# Fitting a helical minibinder to a ribbon-helix-helix protein

A phenylalanine sits near the end of one of the target's helices, with greasy side chains to one side and a proline-rich tail to the other. The target is a ribbon-helix-helix domain-containing protein from Alphaproteobacteria, and the design facing it is a minibinder of 81 residues.

Target sequence: MPANAPAVVPPGRNGGGSTVIKRSVRIAGHPTSVSLEDVFWDALRSIAATRSLSINAMVSEIDSARSHTAGGNLSSAVRVYILEWFRCRAVVPPPSPDAPAS

Starting binder: SSEEEEEFQRELDKFLAKILKAIMSFRRLVRSGKVSPDEGFEQLRGSFEEILGEAPPDVAEELQGIVESFLESLREQIEAQ

In silico complex, binder last:
């Protein structure tokens, strides 16, 4: 059960730390633990919404890709994926007031 | 060796989170129109410089490639607009 997140504050009044949250994700029928800071979970949620995928599907995709290259920490692989995603999509177009734009 | 690897990874993850926080703040500010993309780029670059300066040298070396690649890509995206 997550605690109420502190309000975002400027440096020097820091009340919003990076809280590591552990979640169970089912991959190929196996429950797997993934531990990520709040900011990574938020980013993953945002990417999932953009891709119309569930968190579970995204983590499964990431896990499958890293199995091809060599074993490693899944949480680290998720962090790298998120950073790479935003590297290619750092500038978000402003929302269009007219209609859905691609 | 294993203890050193775990400590390096823990520090790396800590600073990666700081980098992502800066990126998400940049995106939020530019998307909302509060700063221009050029202003946001300069702010983000400054934040990255601060983060790298705080990191242990081995962590900063690992992060430098990530940060430089991100800023290079961001610059190209801004100029394409």
């Amino acid at each position: 059960m997550p605690a109420n997140a502190p309000a975002v504050v400027p440096p020097g009044r820091n009340g919003g730390g990076s809280t590591v949250i552990k979640r169970s994700v089912r991959i190929a029928g196996h429950p797997t633990s993934v531990s990520l800071e709040d900011v990574f979970w938020d980013a993953l949620r945002s990417i999932a919404a953009t891709r119309s995928l569930s968190i579970n599907a995204m983590v499964s995709e990431i896990d499958s890709a890293r199995s091809h290259t060599a074993g490693g920490n899944l949480s680290s692989a998720v962090r790298v994926y998120i950073l790479e995603w935003f590297r290619c999509r750092a500038v978000v177009p402003p929302p269009s007031p007219d209609a859905p734009a691609s | 060796s294993s203890e050193e690897e775990e400590e390096f990874q823990r520090e790396l993850d800590k600073f990666l989170a700081k980098i992502l926080k800066a990126i998400m703040s940049f995106r939020r500010l530019v998307r909302s129109g509060k700063v221009s993309p050029d202003e946001g780029f300069e702010q983000l670059r400054g934040s990255f410089e601060e983060i790298l300066g705080e990191a242990p040298p081995d962590v900063a070396e690992e992060l430098q490639g990530i940060v430089e690649s991100f800023l290079e890509s961001l610059r190209e995206q801004i100029e394409a607009q």

Every structure and binding effect here comes from computation rather than measurement.

In the starting model, the binder's first helix runs across target Val39, Phe40, Leu83 and that phenylalanine, Phe86. Its third helix meets the stretch from Phe86 to Val91, where the target's helix gives way to the tail. Each round makes substitutions in the parent sequence, meaning the best design so far, and is judged against it.

## Around Phe86 and the tail

What happens when binder phenylalanine 70, in the third helix, goes to proline? The substitution is predicted to destabilize the complex severely. Phe70 rests against target Phe86, Arg87 and Ala90, whereas the proline variant cannot be placed reliably. Proline removes the aromatic ring and tends to break helices, and either effect could be responsible.

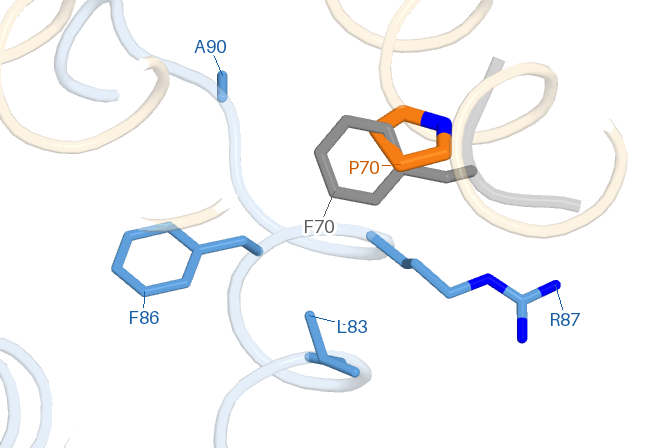
Phenylalanine 70 to proline, with the old side chain in gray, the new one in orange, and target Leu83, Phe86, Arg87 and Ala90 in blue. Only one of the repeated predictions is pictured each time, with dashes for its possible hydrogen bonds; the discussion ignores those that don't recur across predictions.

How about lysine 21 to isoleucine and isoleucine 23 to phenylalanine in the first helix, with leucine 74 to tyrosine and glutamine 77 to tyrosine in the third? This variant comes out far behind in the prediction, with no trustworthy binding arrangement. In the parent, Lys21 hydrogen-bonds to the target backbone at Gly16, and Gln77 does so at Arg87, Ala90 and Val91. Leu74 touches target Ala90, while Ile23 grazes Leu83 and Phe86. Lost hydrogen bonds and crowding by the new rings are both plausible causes, but no substitution can be singled out.

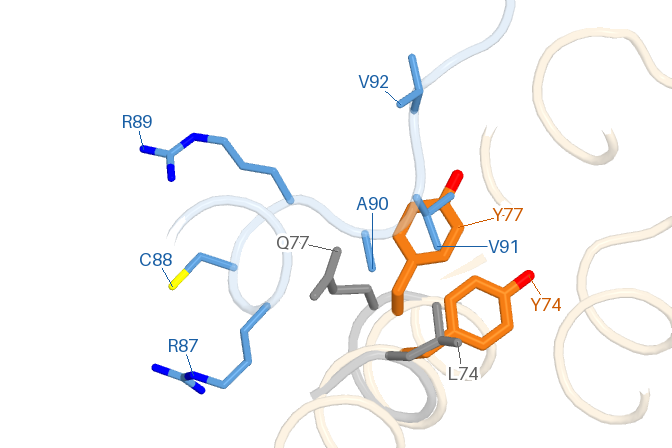
Glutamine 77 to tyrosine and leucine 74 to tyrosine, laid onto the earlier design's pose beside target Arg87 through Val92.

What does leucine 20 to tryptophan do in the middle of the first helix? The result is expected to be a much weaker binder. Leu20 nestles among target Val39, Phe40, Ile82, Leu83 and Phe86, and with tryptophan the model finds no convincing fit. The likely reason is that this hydrophobic pocket has too little room for a double ring.

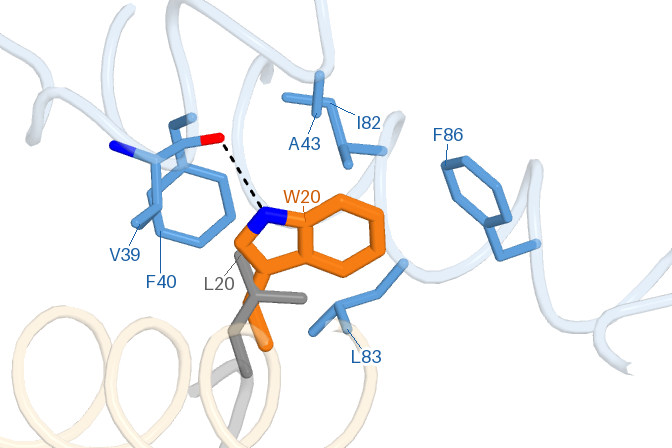
Leucine 20 to tryptophan among target Val39, Phe40, Ala43, Ile82, Leu83 and Phe86.

Farther along that helix, how do arginine 27 to lysine and arginine 31 to lysine fare? Together they are predicted to destabilize the complex greatly. Lys27 still lies against target Phe86 but lacks arginine's hydrogen bond to the Arg89 backbone. Position 31 lets go of target Val92, although binder Phe26 picks up Val91. Since the charges are unchanged, arginine's reach and hydrogen-bonding geometry probably matter at one or both positions.

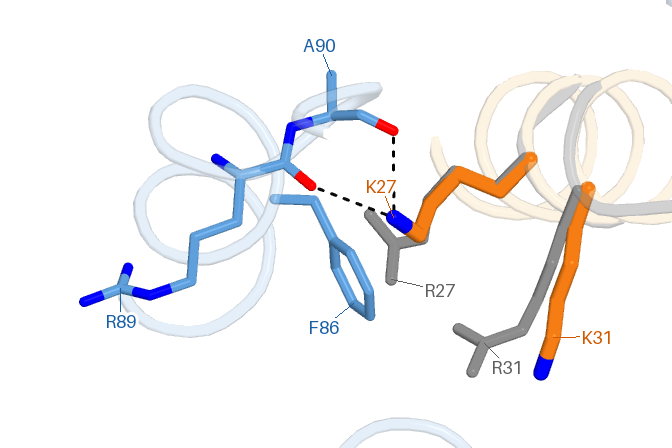
Arginine 27 to lysine and arginine 31 to lysine, with the old binder laid onto the new pose near target Phe86, Arg89 and Ala90.

## Along the first helix

What follows from alanine 17 to glutamine and lysine 21 to histidine? The pair falls far behind the parent sequence in the prediction, and its position on the target is uncertain. Binder Ala17 sits close against target Glu37 and Phe40, where a longer side chain may not fit. Histidine may also fail to reproduce lysine's contacts with Gly16 and Val39, and this round cannot separate the two effects.

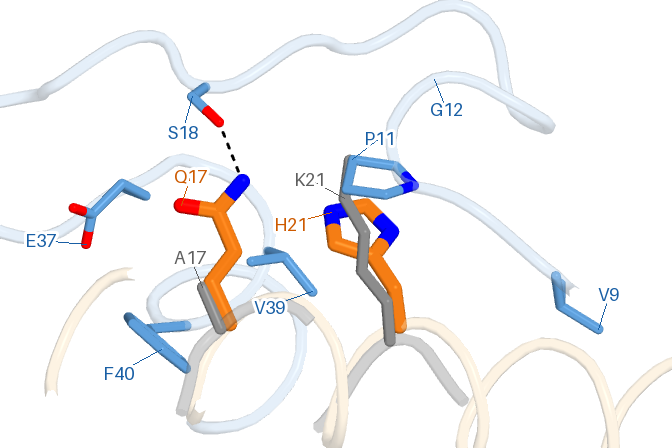
Alanine 17 to glutamine and lysine 21 to histidine near target Ser18, Glu37, Val39 and Phe40.

And arginine 27 to tyrosine, paired with serine 69 to tryptophan in the third helix? A far weaker binder is expected. The parent's Arg27 engages target Phe86 and the Arg89 backbone, while Ser69 only brushes Arg87. The variant has no dependable structure to inspect, so a lost hydrogen bond or excess bulk remains a guess.

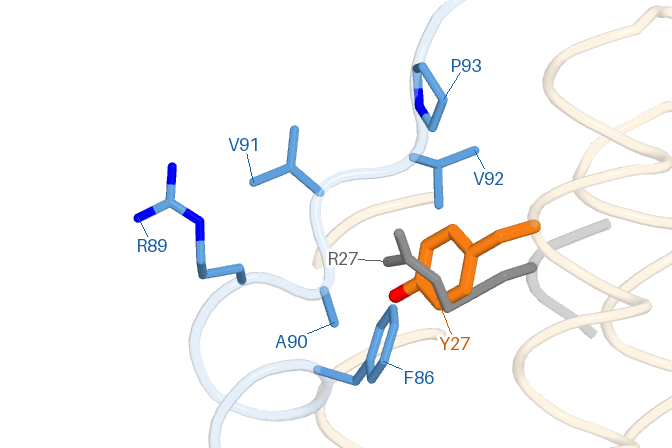
Arginine 27 to tyrosine beside target Phe86 and Arg89 through Pro93.

Where does arginine 27 to leucine lead, alongside isoleucine 78 to methionine in the third helix? The prediction puts it far behind. Leu27 keeps contact with target Phe86 but cannot hydrogen-bond to Arg89, and Met78 loses isoleucine's faint touch on Val91. The binder shifts, separating its Asp13 from close packing with target Arg79 and its Arg31 from Val92. Gln77 trades a backbone bond at target Arg87 for one at Val92. Every replacement of Arg27 has fared badly, which suggests its hydrogen bond matters, though each came with another substitution.

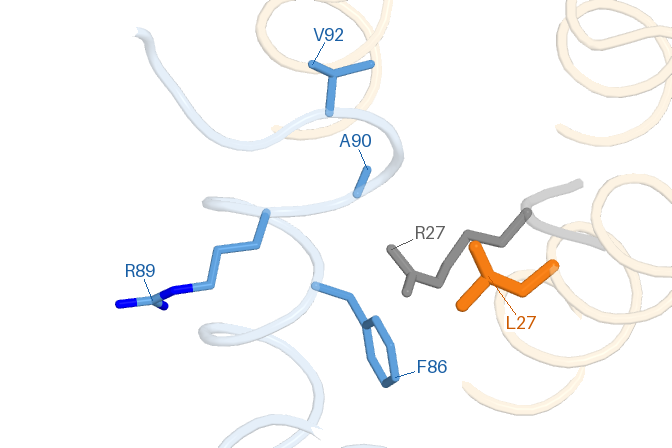
Arginine 27 to leucine with target Phe86, Arg89, Ala90 and Val92.

What about lysine 21 to arginine together with arginine 31 to lysine? This combination is predicted to stabilize the complex, and it becomes the parent sequence. Arg21 stays against target Val39 and exchanges the Gly16 hydrogen bond for a salt bridge with Asp38. Lys31 leaves target Val92 and just skims Pro93, while binder Leu16 gains contact with Phe40. Arginine's forked, positive tip suits a carboxylate, so the salt bridge is an attractive explanation, though it is not tested alone. Lys31's presence here also hints that the earlier double-lysine variant suffered mainly at position 27.

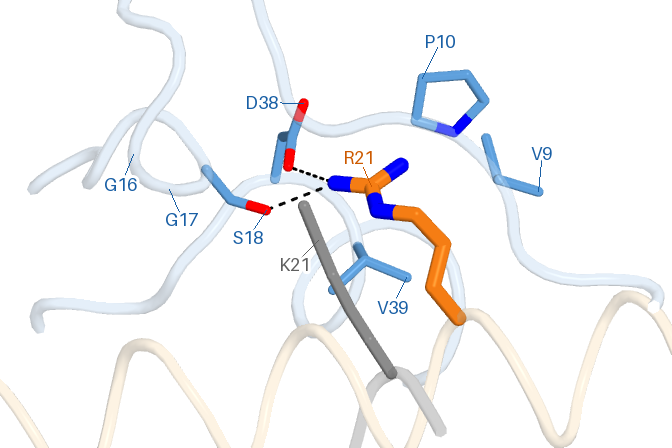
Lysine 21 to arginine near target Gly16, Ser18, Asp38 and Val39.

How does the new parent respond to arginine 21 to proline? It is expected to become a weaker binder. Pro21 touches target Pro11 and Val39, but the Asp38 salt bridge is gone. Nearby contacts rearrange: binder Ile23, Arg27 and Phe70 gain packing, while Leu20 loses target Leu83 and Leu74 loses Ala90. The missing charge and proline's strain on the helix probably outweigh the gains.

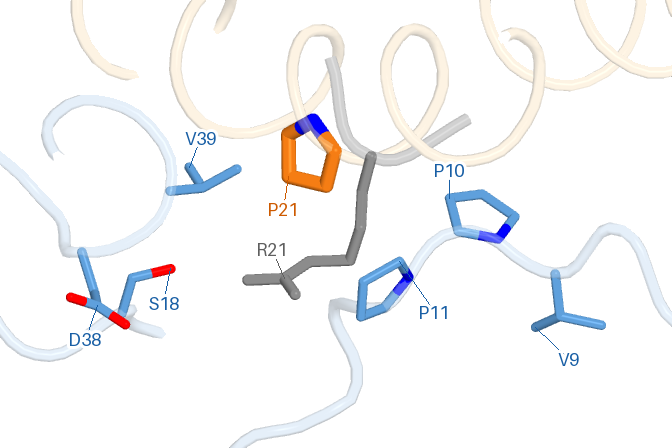
Arginine 21 to proline near target Pro11, Ser18, Asp38 and Val39.

## Where the first and third helices meet the target

What is the effect of serine 73 to glutamine in the third helix? It comes out behind in the prediction. Both side chains lie against target Arg87, but only serine hydrogen-bonds to its backbone. The short hydroxyl seems to sit at just the distance this bond needs.

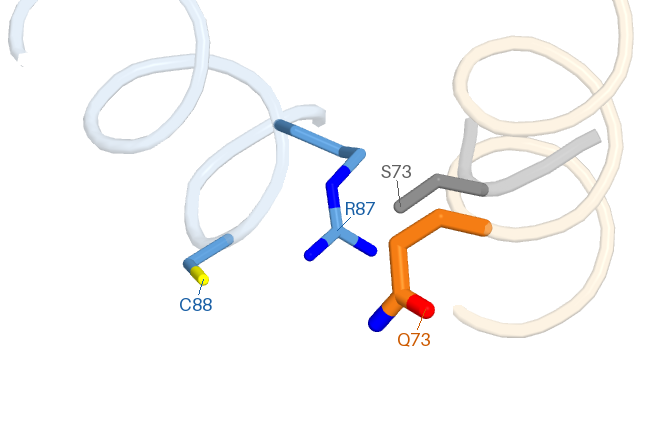
Serine 73 to glutamine beside target Arg87 and Cys88.

What if leucine 16 to asparagine and serine 25 to threonine in the first helix join serine 73 to threonine and leucine 74 to alanine in the third? The set is predicted to destabilize the complex. Asn16 keeps target Leu83 but loses Phe40, and Thr25 gives up a glancing contact with Val9. The binder slides, bringing Thr73 and Ala74 against target Val91. Positions 73 and 77 lose their hydrogen bonds to the Arg87 backbone, and Arg27's bond moves from target Arg89 to Val91. That altered alignment may be the cost, but its cause cannot be assigned to one substitution.

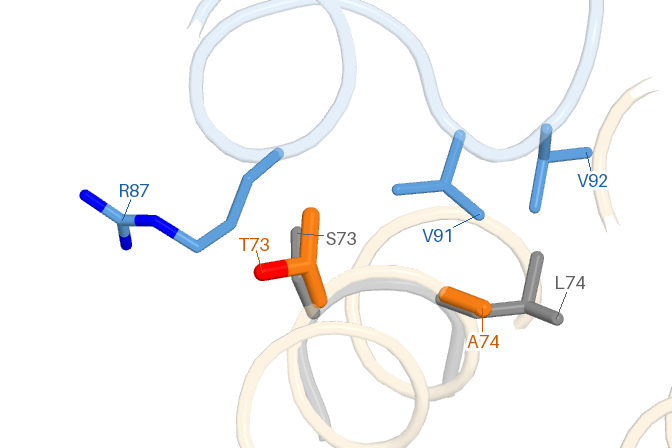
Serine 73 to threonine and leucine 74 to alanine, with the old binder laid onto the new pose by target Arg87, Val91 and Val92.

How does methionine 24 to leucine play out in the first helix? The variant is expected to be a stronger binder, and Leu24 is carried forward. Old and new side chains both press against target Phe86, so the contacts alone do not explain the gain. Leucine is less flexible and may settle against the ring more readily.

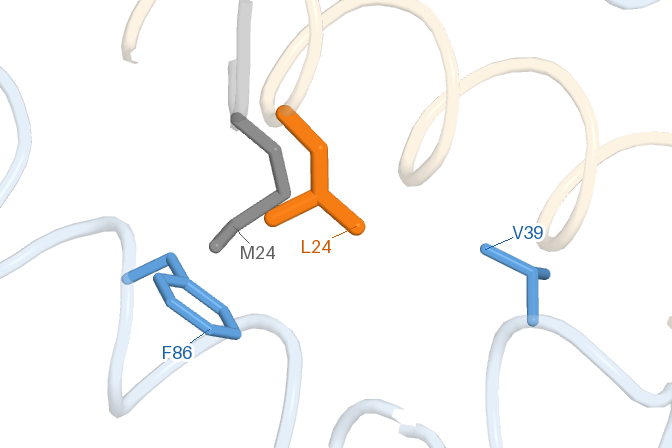
Methionine 24 to leucine with target Val39 and Phe86.

What comes of aspartate 13 to asparagine and lysine 18 to asparagine in the first helix, plus glutamate 61 to alanine and leucine 74 to alanine in the third? The design comes out ahead in the prediction, and all four enter the parent sequence. Asn13 stays against target Arg79 without the salt bridge, Asn18 lightly meets Ser18, and position 61 remains out of contact. Ala74 only grazes target Ala90 and Val91, where leucine made fuller contact.

Elsewhere, binder Arg21 gains a hydrogen bond to target Ser18, Arg27 reaches Ala90 and Ile78 meets Val91, while Leu16 loses Leu83. The benefit may lie in these adjustments by neighbors, with no single substitution earning the credit.

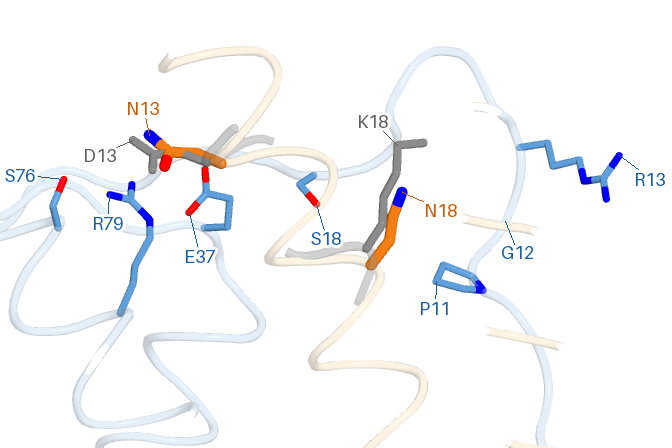
Aspartate 13 to asparagine and lysine 18 to asparagine near target Ser18, Glu37, Ser76 and Arg79.

What about asparagine 13 to aspartate, combined with phenylalanine 70 to glutamate? These are predicted to destabilize the complex sharply. Asp13 recovers its salt bridge with target Arg79, but Glu70 keeps only Arg87, losing Phe86 and Ala90. The first helix's contacts with the tail also reshuffle. Putting a charge where a ring met hydrophobic surface is the likelier problem, consistent with the proline result at position 70.

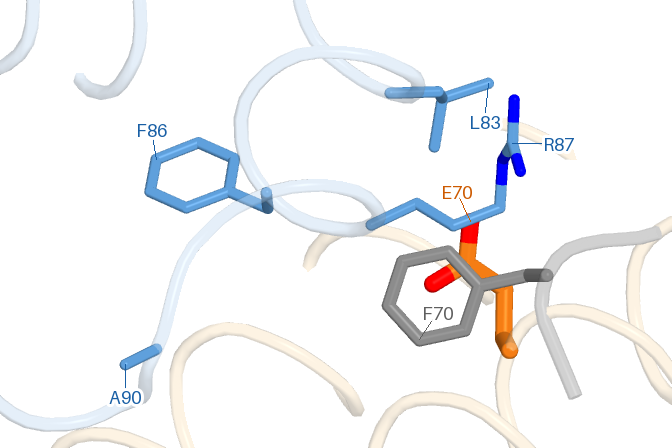
Phenylalanine 70 to glutamate among target Leu83, Phe86, Arg87 and Ala90.

## The second helix and target Arg13

How do serine 47 to aspartate, glutamate 50 to arginine and glycine 53 to alanine in the second helix fare, along with glutamate 76 to alanine in the third? They come out about level in the prediction, so the parent sequence stays. Position 50 loses its salt bridge with target Arg13, and the other three make no lasting contact before or after. Binder Arg21 also loses its bond to Ser18. These links to target loops may contribute little, unless the other substitutions offset their loss.

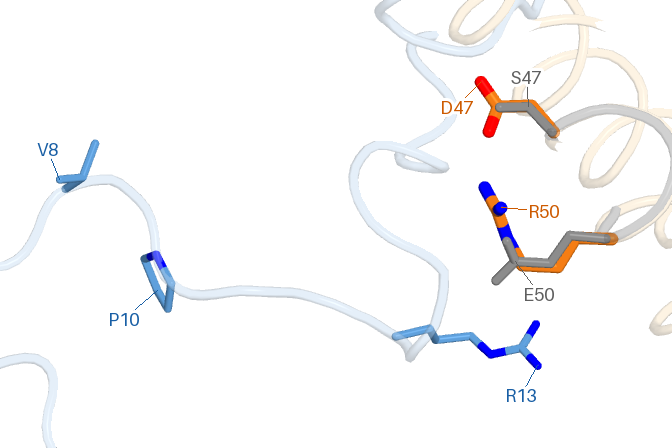
Glutamate 50 to arginine and serine 47 to aspartate near target Val8, Pro10 and Arg13.

And glutamate 54 to aspartate, in the same helix? Predicted binding is essentially unchanged, and the substitution is not kept. The shorter acid no longer pairs with target Arg13, and binder Arg21 loses its links to Ser18 and Asp38. The Arg13 bridge looks dispensable, and the result also cautions against giving the Asp38 bridge too much credit for the earlier gain.

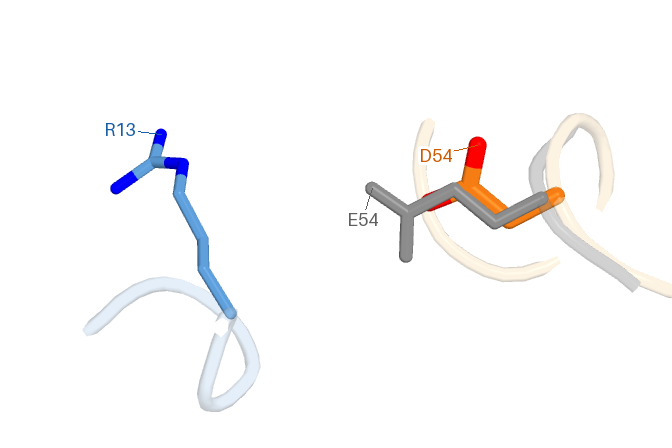
Glutamate 54 to aspartate beside target Arg13.

## The whole interface

The best design carries Asn13, Asn18, Arg21, Leu24, Lys31, Ala61 and Ala74. It comes out far ahead of the starting binder in the prediction, with a confidently modelled interface.

Its sequence: SSEEEEEFQRELNKFLANILRAILSFRRLVKSGKVSPDEGFEQLRGSFEEILGEAPPDVAAELQGIVESFLESAREQIEAQ

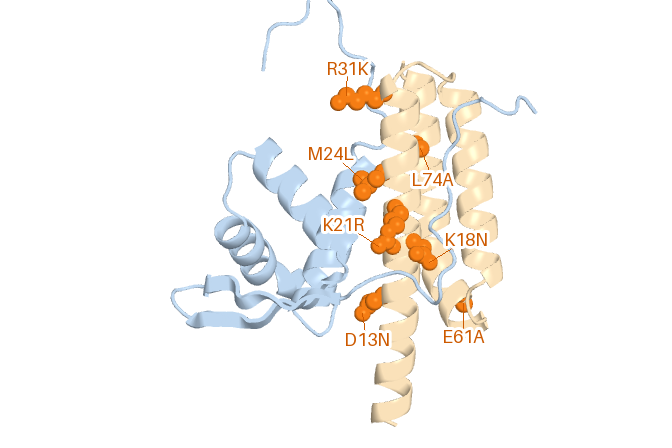
The final complex, with the target in pale blue, the binder in pale orange and side chains that differ from the start as orange spheres.

The predictions favor a binder that surrounds target Phe86 with well-sized hydrophobic side chains: leucine at 20 in the pocket, leucine at 24 beside the ring, and phenylalanine at 70. Leu16 and the small Ala17 cover target Phe40, though neither is tested alone.

They also favor hydrogen bonds to the target's exposed backbone from Arg87 to Val91, supplied by arginine at 27, serine at 73 and glutamine at 77. The evidence is most direct for the serine. Arginine is the preferred residue at 21, near target Asp38 and Val39, but individual salt bridges, including those to Arg13 and Arg79, appear negotiable.

What the predictions discourage is proline within the contacting helices, extra bulk at 20, a negative charge at 70, and substitutions that give up the backbone hydrogen bonds where the target's tail begins.